# Reshaping a minibinder against a Sphingomonas UrcA family protein

The target was a UrcA family protein from Sphingomonas: MILLALAIQAVTPAPAPESDIVVIGRKLDAWRSKLTSEKGRVTCVTKVSTGDAEIDAIGCTVMTECFPKSRSAFEATTAKGLSRGERKRLMTVAEQAMLACVMPRRDELVGDLVARRRAVEGRGA

The starting design was an 87-residue minibinder: MALRLKKDGDKEVYEFSFDDLFELATDLLYPLIEPLAEELLEEYPGASREDAEAYIEEYFRHGSALNAEEEAVEGYRARRRRVRRRR

A model of the two together, with the target as the first chain:
């Protein structure tokens, strides 16, 4: 049970803010990107860097992999005649669809980076 | 929701951030934070409500990464055990 395993970990003393996963996750919270889609081509540029190129690369990798899976939902938000409320509702739907890809993919890449850095530092033995 | 949308012909420009996307996930689950915290407190009565609610919110933002870290550590330990046995 994933929730029970996490509940055991969370109910004990709160994780230190310095844990590698939390540190990288908080850096990614500040990351911002500009994603351009034109004729099926997707490009991603970091606008607000985390200060760590490997972490920035996680951001753009996730966005370029996940945006195409939700492209039609984002296109729906551009339809003419939409009220502000309908555009907001459609944008929420598009973002929800993108989250289904974003959450697991970001978590995989962050976990991979942490594991690689720990192996290089010799902490896993 | 703070994502910016710009459209110029067939060119579309978006501003994406994980913070804005995860705020959406948190907003959708906000009505469930208190009930989920109550379930945690039933299983772990020594925890405070504040800690239980903080755990639920942290799980919404980073819970899958915490799971991935545990799986990566276990995989690394298993590989180390195999290498040691083959010596």
């Amino acid at each position: 049970m994933i929730l029970l395993a996490l509940a055991i970990q969370a109910v004990t003393p709160a994780p230190a803010p310095e844990s590698d996963i939390v540190v990288i996750g908080r850096k990614l919270d500040a990351w911002r990107s500009k994603l351009t889609s034109e004729k099926g081509r997707v490009t991603c540029v970091t606008k607000v860097s985390t200060g760590d190129a490997e972490i920035d690369a996680i951001g753009c990798t996730v966005m370029t992999e996940c945006f195409p899976k939700s492209r039609s939902a984002f296109e729906a938000t551009t339809a003419k005649g939409l009220s502000r409320g309908e555009r907001k509702r459609l944008m929420t739907v598009a973002e929800q669809a993108m989250l289904a890809c974003v959450m697991p993919r970001r978590d995989e890449l962050v976990g991979d980076l942490v594991a690689r850095r720990r192996a290089v530092e010799g902490r896993g033995a | 929701m703070a994502l910016r949308l710009k459209k110029d012909g067939d060119k579309e420009v978006y501003e994406f951030s994980f913070d804005d996307l995860f705020e959406l996930a948190t907003d959708l689950l906000y009505p469930l934070i208190e009930p989920l915290a109550e379930e945690l407190l039933e299983e772990y009565p020594g925890a405070s409500r504040e800690d239980a609610e903080a755990y639920i919110e942290e799980y919404f933002r980073h819970g899958s990464a915490l799971n991935a870290e545990e799986e990566a550590v276990e995989g690394y330990r298993a590989r180390r055990r195999r290498v040691r046995r083959r010596r």

The structures and binding outcomes described here all came from computation, and none was measured.

The binder's second strand paired with the target's strand, with backbone hydrogen bonds from binder E12, Y14 and F16 to target S37, L35 and S33. Its first helix laid F18, L21 and F22 against a largely hydrophobic target surface that included M63, L99 and V102. Farther along, a binder loop carrying S64 and A65 reached target D107. This design was the first reference, and each mutant was built from and compared with the reference current at the time.

## 1. Position 16

The first mutation was F to A at position 16, whose ring lay against target L35, M63, F67, F74 and M98. It was predicted to diminish binding. The mutant could not be placed reliably, probably because a methyl group left that hydrophobic patch underfilled.

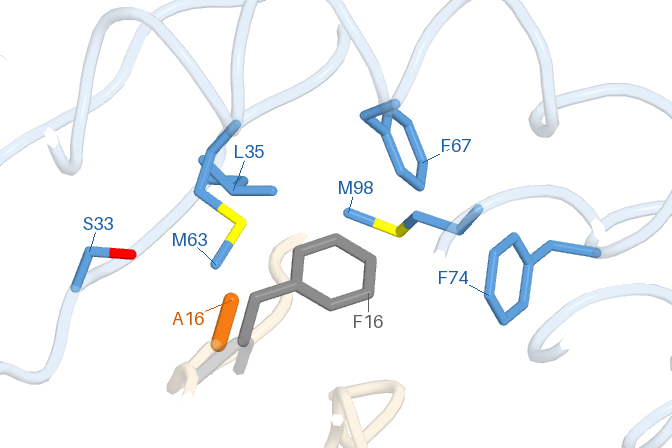
F to A at position 16 near target M63, F67 and F74, with the old side chain gray, the new one orange and target residues blue. Only one of the repeated predictions is pictured each time, with dashes for its possible hydrogen bonds; only those that persist from model to model count as bonds in the text.

## 2. Positions 12 and 16

F to A at position 16 returned, together with E to L at position 12, where glutamate had made only a backbone bond to target S37. The modelled interaction got stronger, and this mutant became the reference. In a shifted pose, both positions kept their strand pairing, and binder L12 rested on target R71. Since the alanine alone had been unfavorable, the leucine evidently made the difference, perhaps by covering the arginine's aliphatic stem.

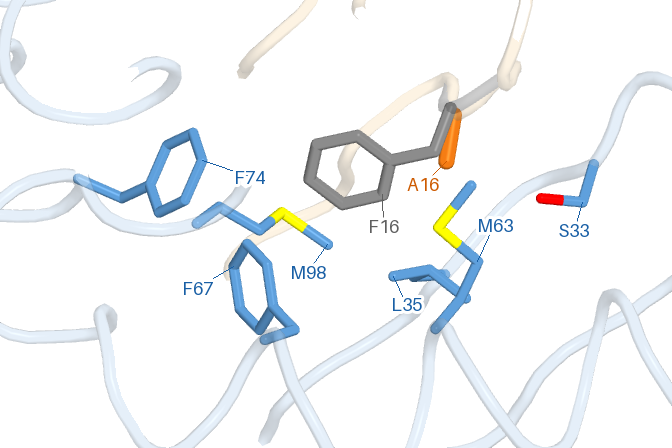
F to A at position 16, with target S33, L35 and M63.

## 3. Positions 4, 28 and 39

This mutant combined R to H at position 4, L to D at position 28 and E to Q at position 39. The arginine had formed a salt bridge with target E95, the leucine had touched target Q96, and the glutamate had no regular partner. Predicted binding diminished, and no dependable pose emerged. Losing the bridge or charging a packing position could each have contributed.

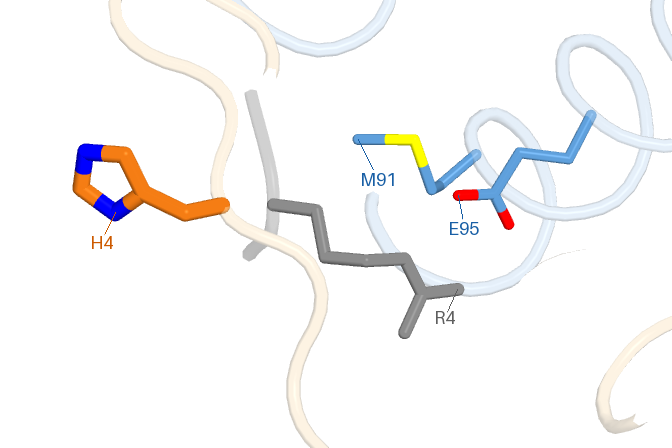
R to H at position 4, beside target M91 and E95.

## 4. Positions 5, 10 and 14

The mutations were L to I at position 5, D to A at position 10 and Y to R at position 14. Leucine and tyrosine had shared target F74 and M91, the tyrosine also hydrogen-bonding to target E95, while the aspartate had a backbone bond with target R71. The modelled interaction became far weaker, leaving the placement uncertain. Arginine in hydrophobic surroundings was a plausible cause, though it was not tested alone.

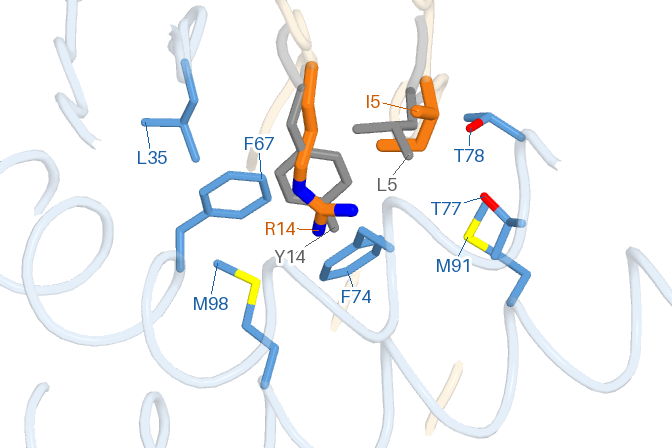
Y to R at position 14 and L to I at position 5, among target F67, F74 and M91.

## 5. Positions 19, 65 and 66

Next came D to S at position 19, A to F at position 65 and L to A at position 66. The first two had grazed target D29 and D107, respectively, and the leucine had no lasting contact. The set was predicted to boost binding and was carried forward.

The pose moved: binder F65 lay on target M103, binder F65 and A66 made backbone bonds to target D107, and binder G63 made one to target R106. Better loop anchoring and removal of an acid near target D29 may both have helped.

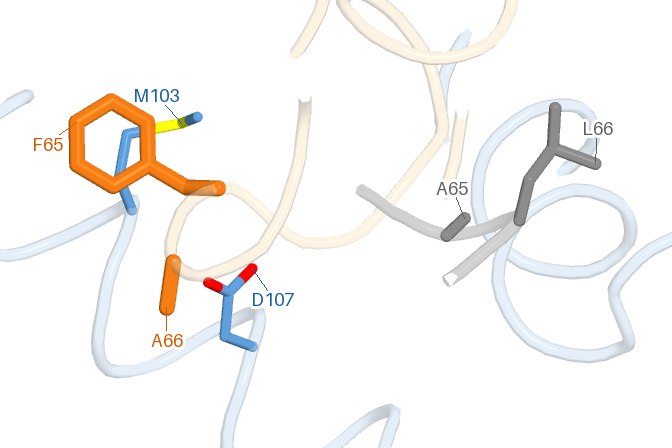
A to F at position 65 and L to A at position 66 near target M103 and D107, with the old binder laid onto the new pose.

## 6. Positions 5, 21 and 24

Three leucines changed: L to F at position 5, L to Y at position 21 and L to A at position 24. On the target, the first had touched F74 and M91, the second M63, E95 and V102, and the third E95 and Q96. The modelled interaction weakened. Both new rings reached additional residues, but binder Y14 lost its packing on target L35 and M91, suggesting that they crowded it.

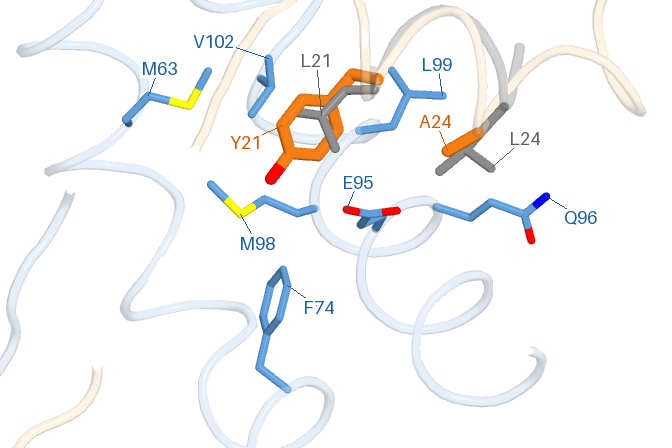
L to Y at position 21 and L to A at position 24, with target M63, E95, Q96 and V102.

## 7. Positions 15 and 18

E to D at position 15 accompanied F to W at position 18. The glutamate had brushed target S33, while the phenylalanine sat among target L28, W31, G59, V62, M63, V102 and R106. The pair was predicted to diminish binding. Although the aspartate bridged to target R32, the tryptophan missed target G59, V62 and M63, and binder A16 lost packing. The larger ring may have disturbed the adjoining strand.

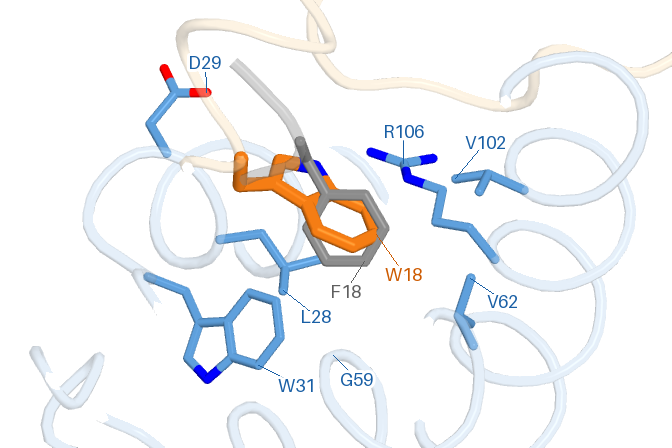
F to W at position 18, among target L28, W31, V102 and R106.

## 8. Position 64

S to N at position 64 replaced a serine that hydrogen-bonded to target D107. The modelled interaction strengthened, giving a new reference. Asparagine lay against both I21 and D107 of the target, so its extra reach probably helped while keeping a polar group beside the acid.

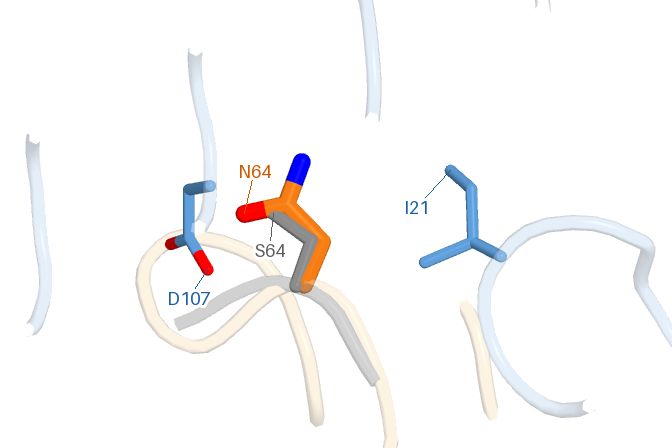
S to N at position 64, with target I21 and D107.

## 9. Positions 5, 64 and 65

This mutant carried L to K at position 5, N to F at position 64 and F to A at position 65. The leucine had contacted target F74 and M91, and the loop pair target I21, M103 and D107. Predicted binding diminished sharply. The binder shifted, and none of the new residues held a contact, as though two separate anchors had let go together.

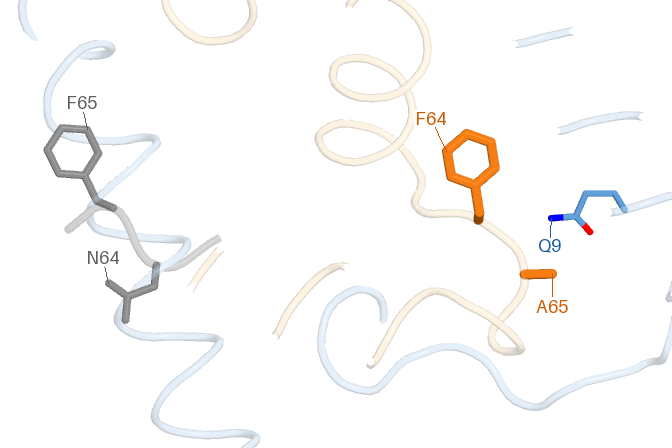
F to A at position 65 and N to F at position 64, with target Q9 and the old binder laid onto the new pose.

## 10. Positions 15, 25 and 35

E to D at position 15 was joined by A to L at position 25 and P to A at position 35. The glutamate had skimmed target S33, the alanine had skimmed target L99, and the proline had no steady partner. These mutations were predicted to boost binding and were kept. Binder L25 now packed against target L99, while binder S17 and D20 engaged target R32. Filling a hydrophobic gap was a reasonable explanation, though the leucine's share was not isolated.

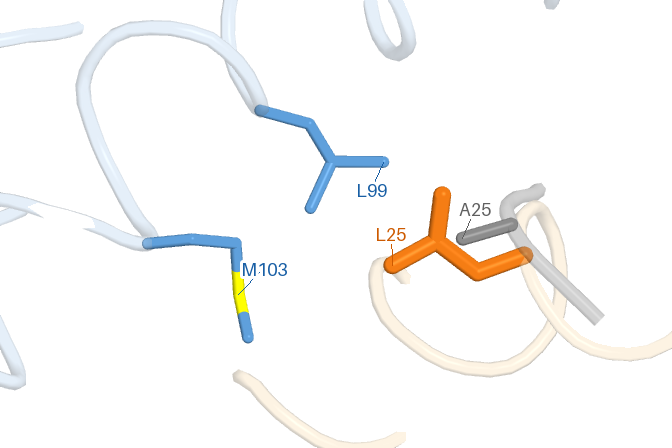
A to L at position 25, beside target L99 and M103.

## 11. Positions 23 and 24

The mutations were E to A at position 23, which lacked a stable contact, and L to I at position 24, which touched target E95 and L99. Predicted binding was essentially unchanged, and the reference stayed. Isoleucine kept those neighbors and added target Q96, so either isomer seemed to fit.

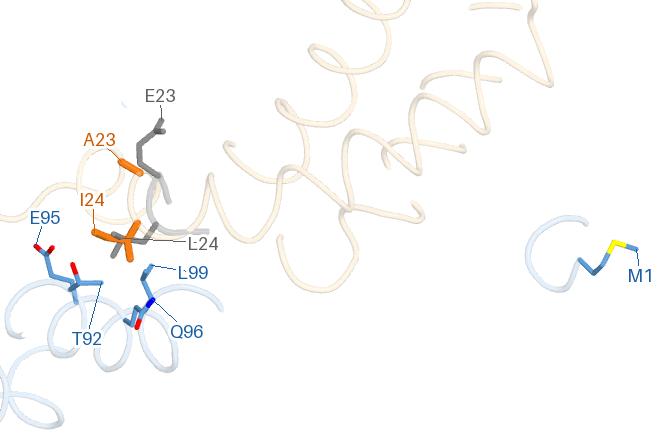
L to I at position 24 and E to A at position 23, with target E95, Q96 and L99.

## 12. Position 13

V to I at position 13 enlarged a side chain resting on target K34. The modelled interaction held level, and the mutation was not kept. Isoleucine made the same contact, its extra carbon apparently finding nothing new.

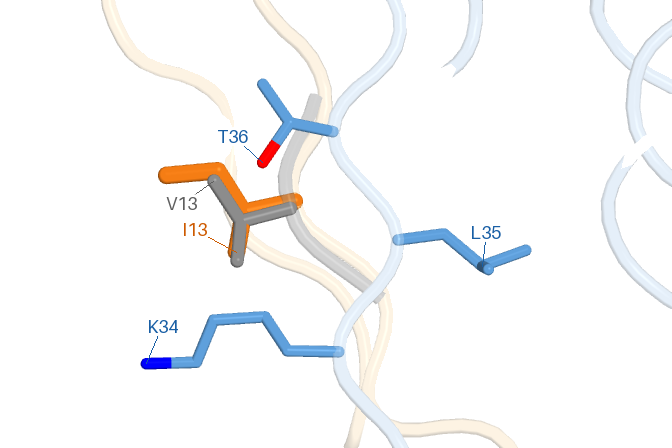
V to I at position 13, alongside target K34, L35 and T36.

## 13. Positions 16 and 22

A to F at position 16 came with F to L at position 22. The alanine had touched target L35 and M63, while binder F22 no longer had a consistent partner. The modelled interaction got stronger, and this mutant took over as reference. With the pose shifted, the restored ring met target W31, L35 and M63, and the leucine reached target D29 and M103. A benefit from the ring would agree with the first mutant, although the leucine may have contributed too.

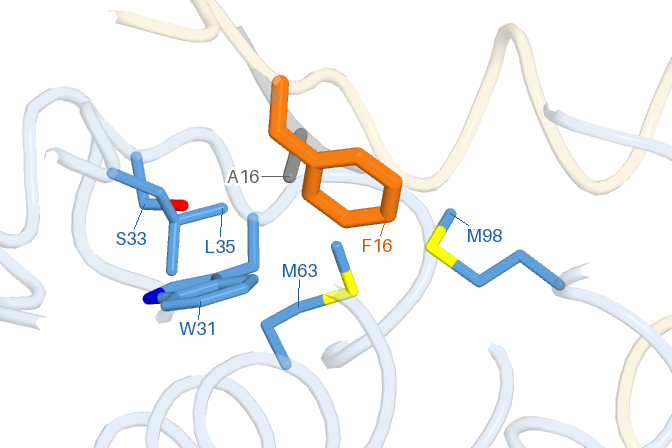
A to F at position 16, among target W31, L35 and M63.

## 14. Positions 59 and 65

Y to I at position 59 and F to Y at position 65 altered residues lying on target V22 and M103, respectively. Predicted binding hardly moved, so the reference stood. Isoleucine only brushed target V22, while tyrosine preserved the phenylalanine's contacts, suggesting room for a hydroxyl.

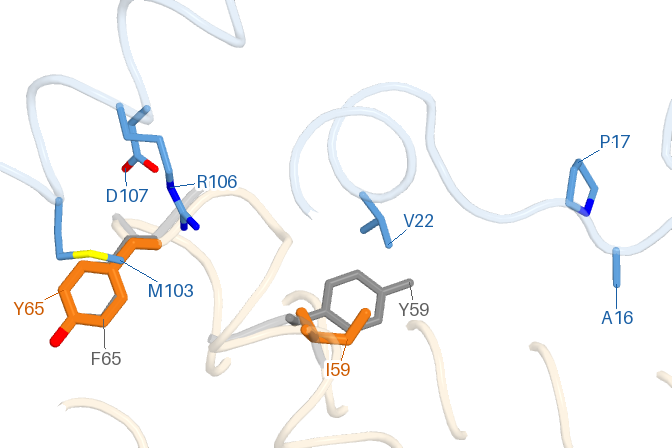
F to Y at position 65 and Y to I at position 59, with target V22, M103 and D107.

## 15. Positions 7 and 59

K to H at position 7 was paired with Y to R at position 59. The lysine had bridged to target E75 and touched target T78, and the tyrosine had rested on target V22. The modelled interaction got much weaker. Histidine retained only target T78, and arginine grazed target E18 and V22. Being shorter and mostly neutral, histidine probably could not replace the salt bridge, though the arginine may also have cost something.

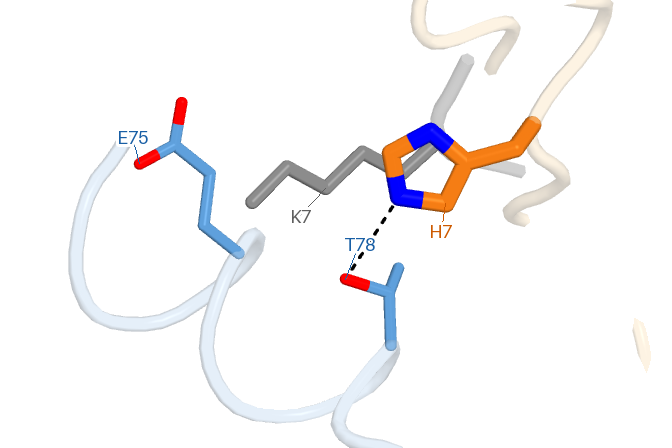
K to H at position 7, beside target E75 and T78.

## 16. Positions 14, 60 and 87

This mutant had Y to F at position 14, F to Q at position 60 and R to S at position 87. The tyrosine had sat in the hydrophobic patch and hydrogen-bonded to target E95, the phenylalanine had lightly touched target M103 and R106, and the arginine had no fixed partner. The combination was predicted to diminish binding greatly, and no trustworthy pose remained. The missing hydroxyl may have mattered, or binder F60 may have supported the fold; the contacts could not decide.

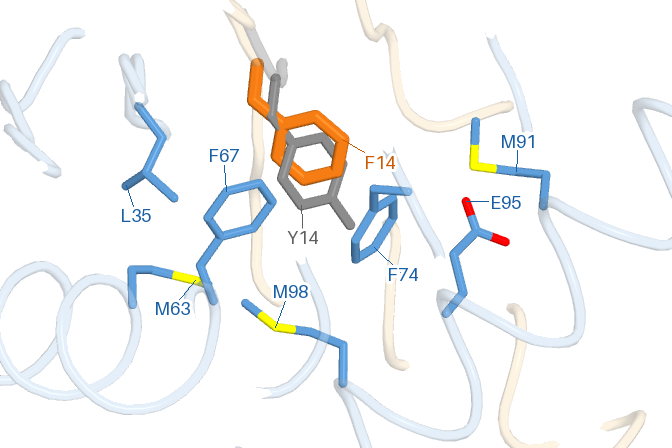
Y to F at position 14, among target F67, F74, M91 and E95.

## 17. Positions 7, 10 and 18

The mutations were K to N at position 7, D to E at position 10 and F to H at position 18. Lysine and aspartate had formed salt bridges with target E75 and R71, and the ring's neighbors included target L28, W31 and V102. A far weaker modelled interaction resulted. Both bridges vanished, the glutamate approached the like-charged target E38, and histidine packed only on target L28, despite hydrogen-bonding to target R106. Electrostatics and packing probably both suffered.

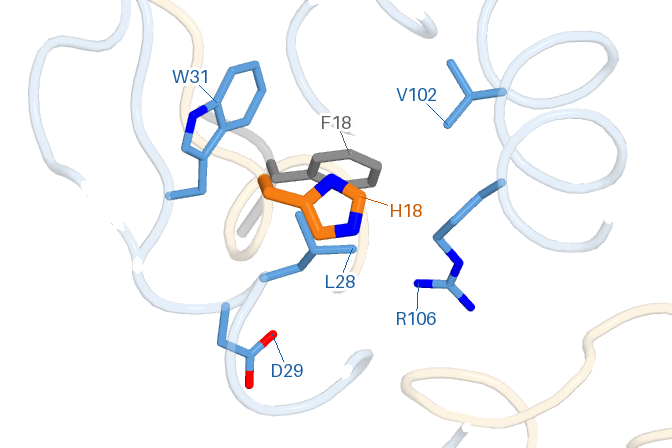
F to H at position 18, with target L28, W31, V102 and R106.

## 18. Position 64

N to F at position 64 was tried alone, replacing a residue by then only lightly touching target I21 and D107. It was predicted to diminish binding severely. The ring lay against target I21, D107 and G111, but binder L5 lost target F67 and binder F16 lost target L35. Accommodating this bulk may have strained the distant strand contacts.

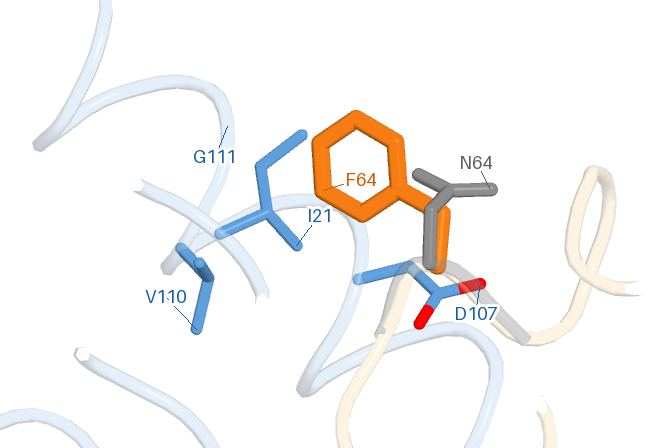
N to F at position 64, near target I21, D107 and G111.

## The final design and what the predictions favored

Mutant 13 was the best design, with predicted binding far stronger than at the start and a confidently modelled interface: MALRLKKDGDKLVYDFSFSDLLELLTDLLYPLIEALAEELLEEYPGASREDAEAYIEEYFRHGNFANAEEEAVEGYRARRRRVRRRR

It differed from the start in carrying L12, D15, S19, L22, L25, A35, N64, F65 and A66.

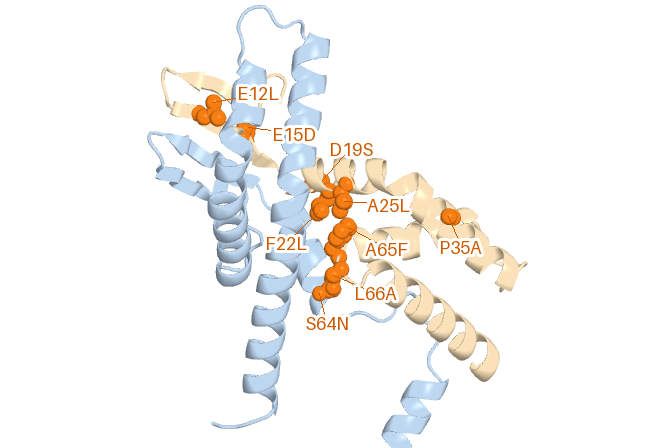
The final complex, with the target pale blue, the binder pale orange and side chains that differ from the start as orange spheres.

The predictions favored a binder strand paired with target S33 to S37, bearing leucine at 12, tyrosine at 14 and phenylalanine at 16. Beside it, binder L5, F18, L21, L22 and L25 covered largely hydrophobic surface. Complementary charges lined the edge, with binder R4, K7, D10 and D15 meeting target E95, E75, R71 and R32. In the binder loop, the preference was for asparagine at 64, an aromatic ring at 65 and backbone bonds to target R106 and D107. Binder positions 13 and 24 tolerated isoleucine.

Most of these preferences came from combined mutations and so remained inferences. On that evidence, the predictions favored avoiding charge at binder positions 5, 14 and 28, larger side chains at 5, 18 and 21, loss of the salt bridges at 4, 7 and 10, and, most directly, a bulky ring at 64.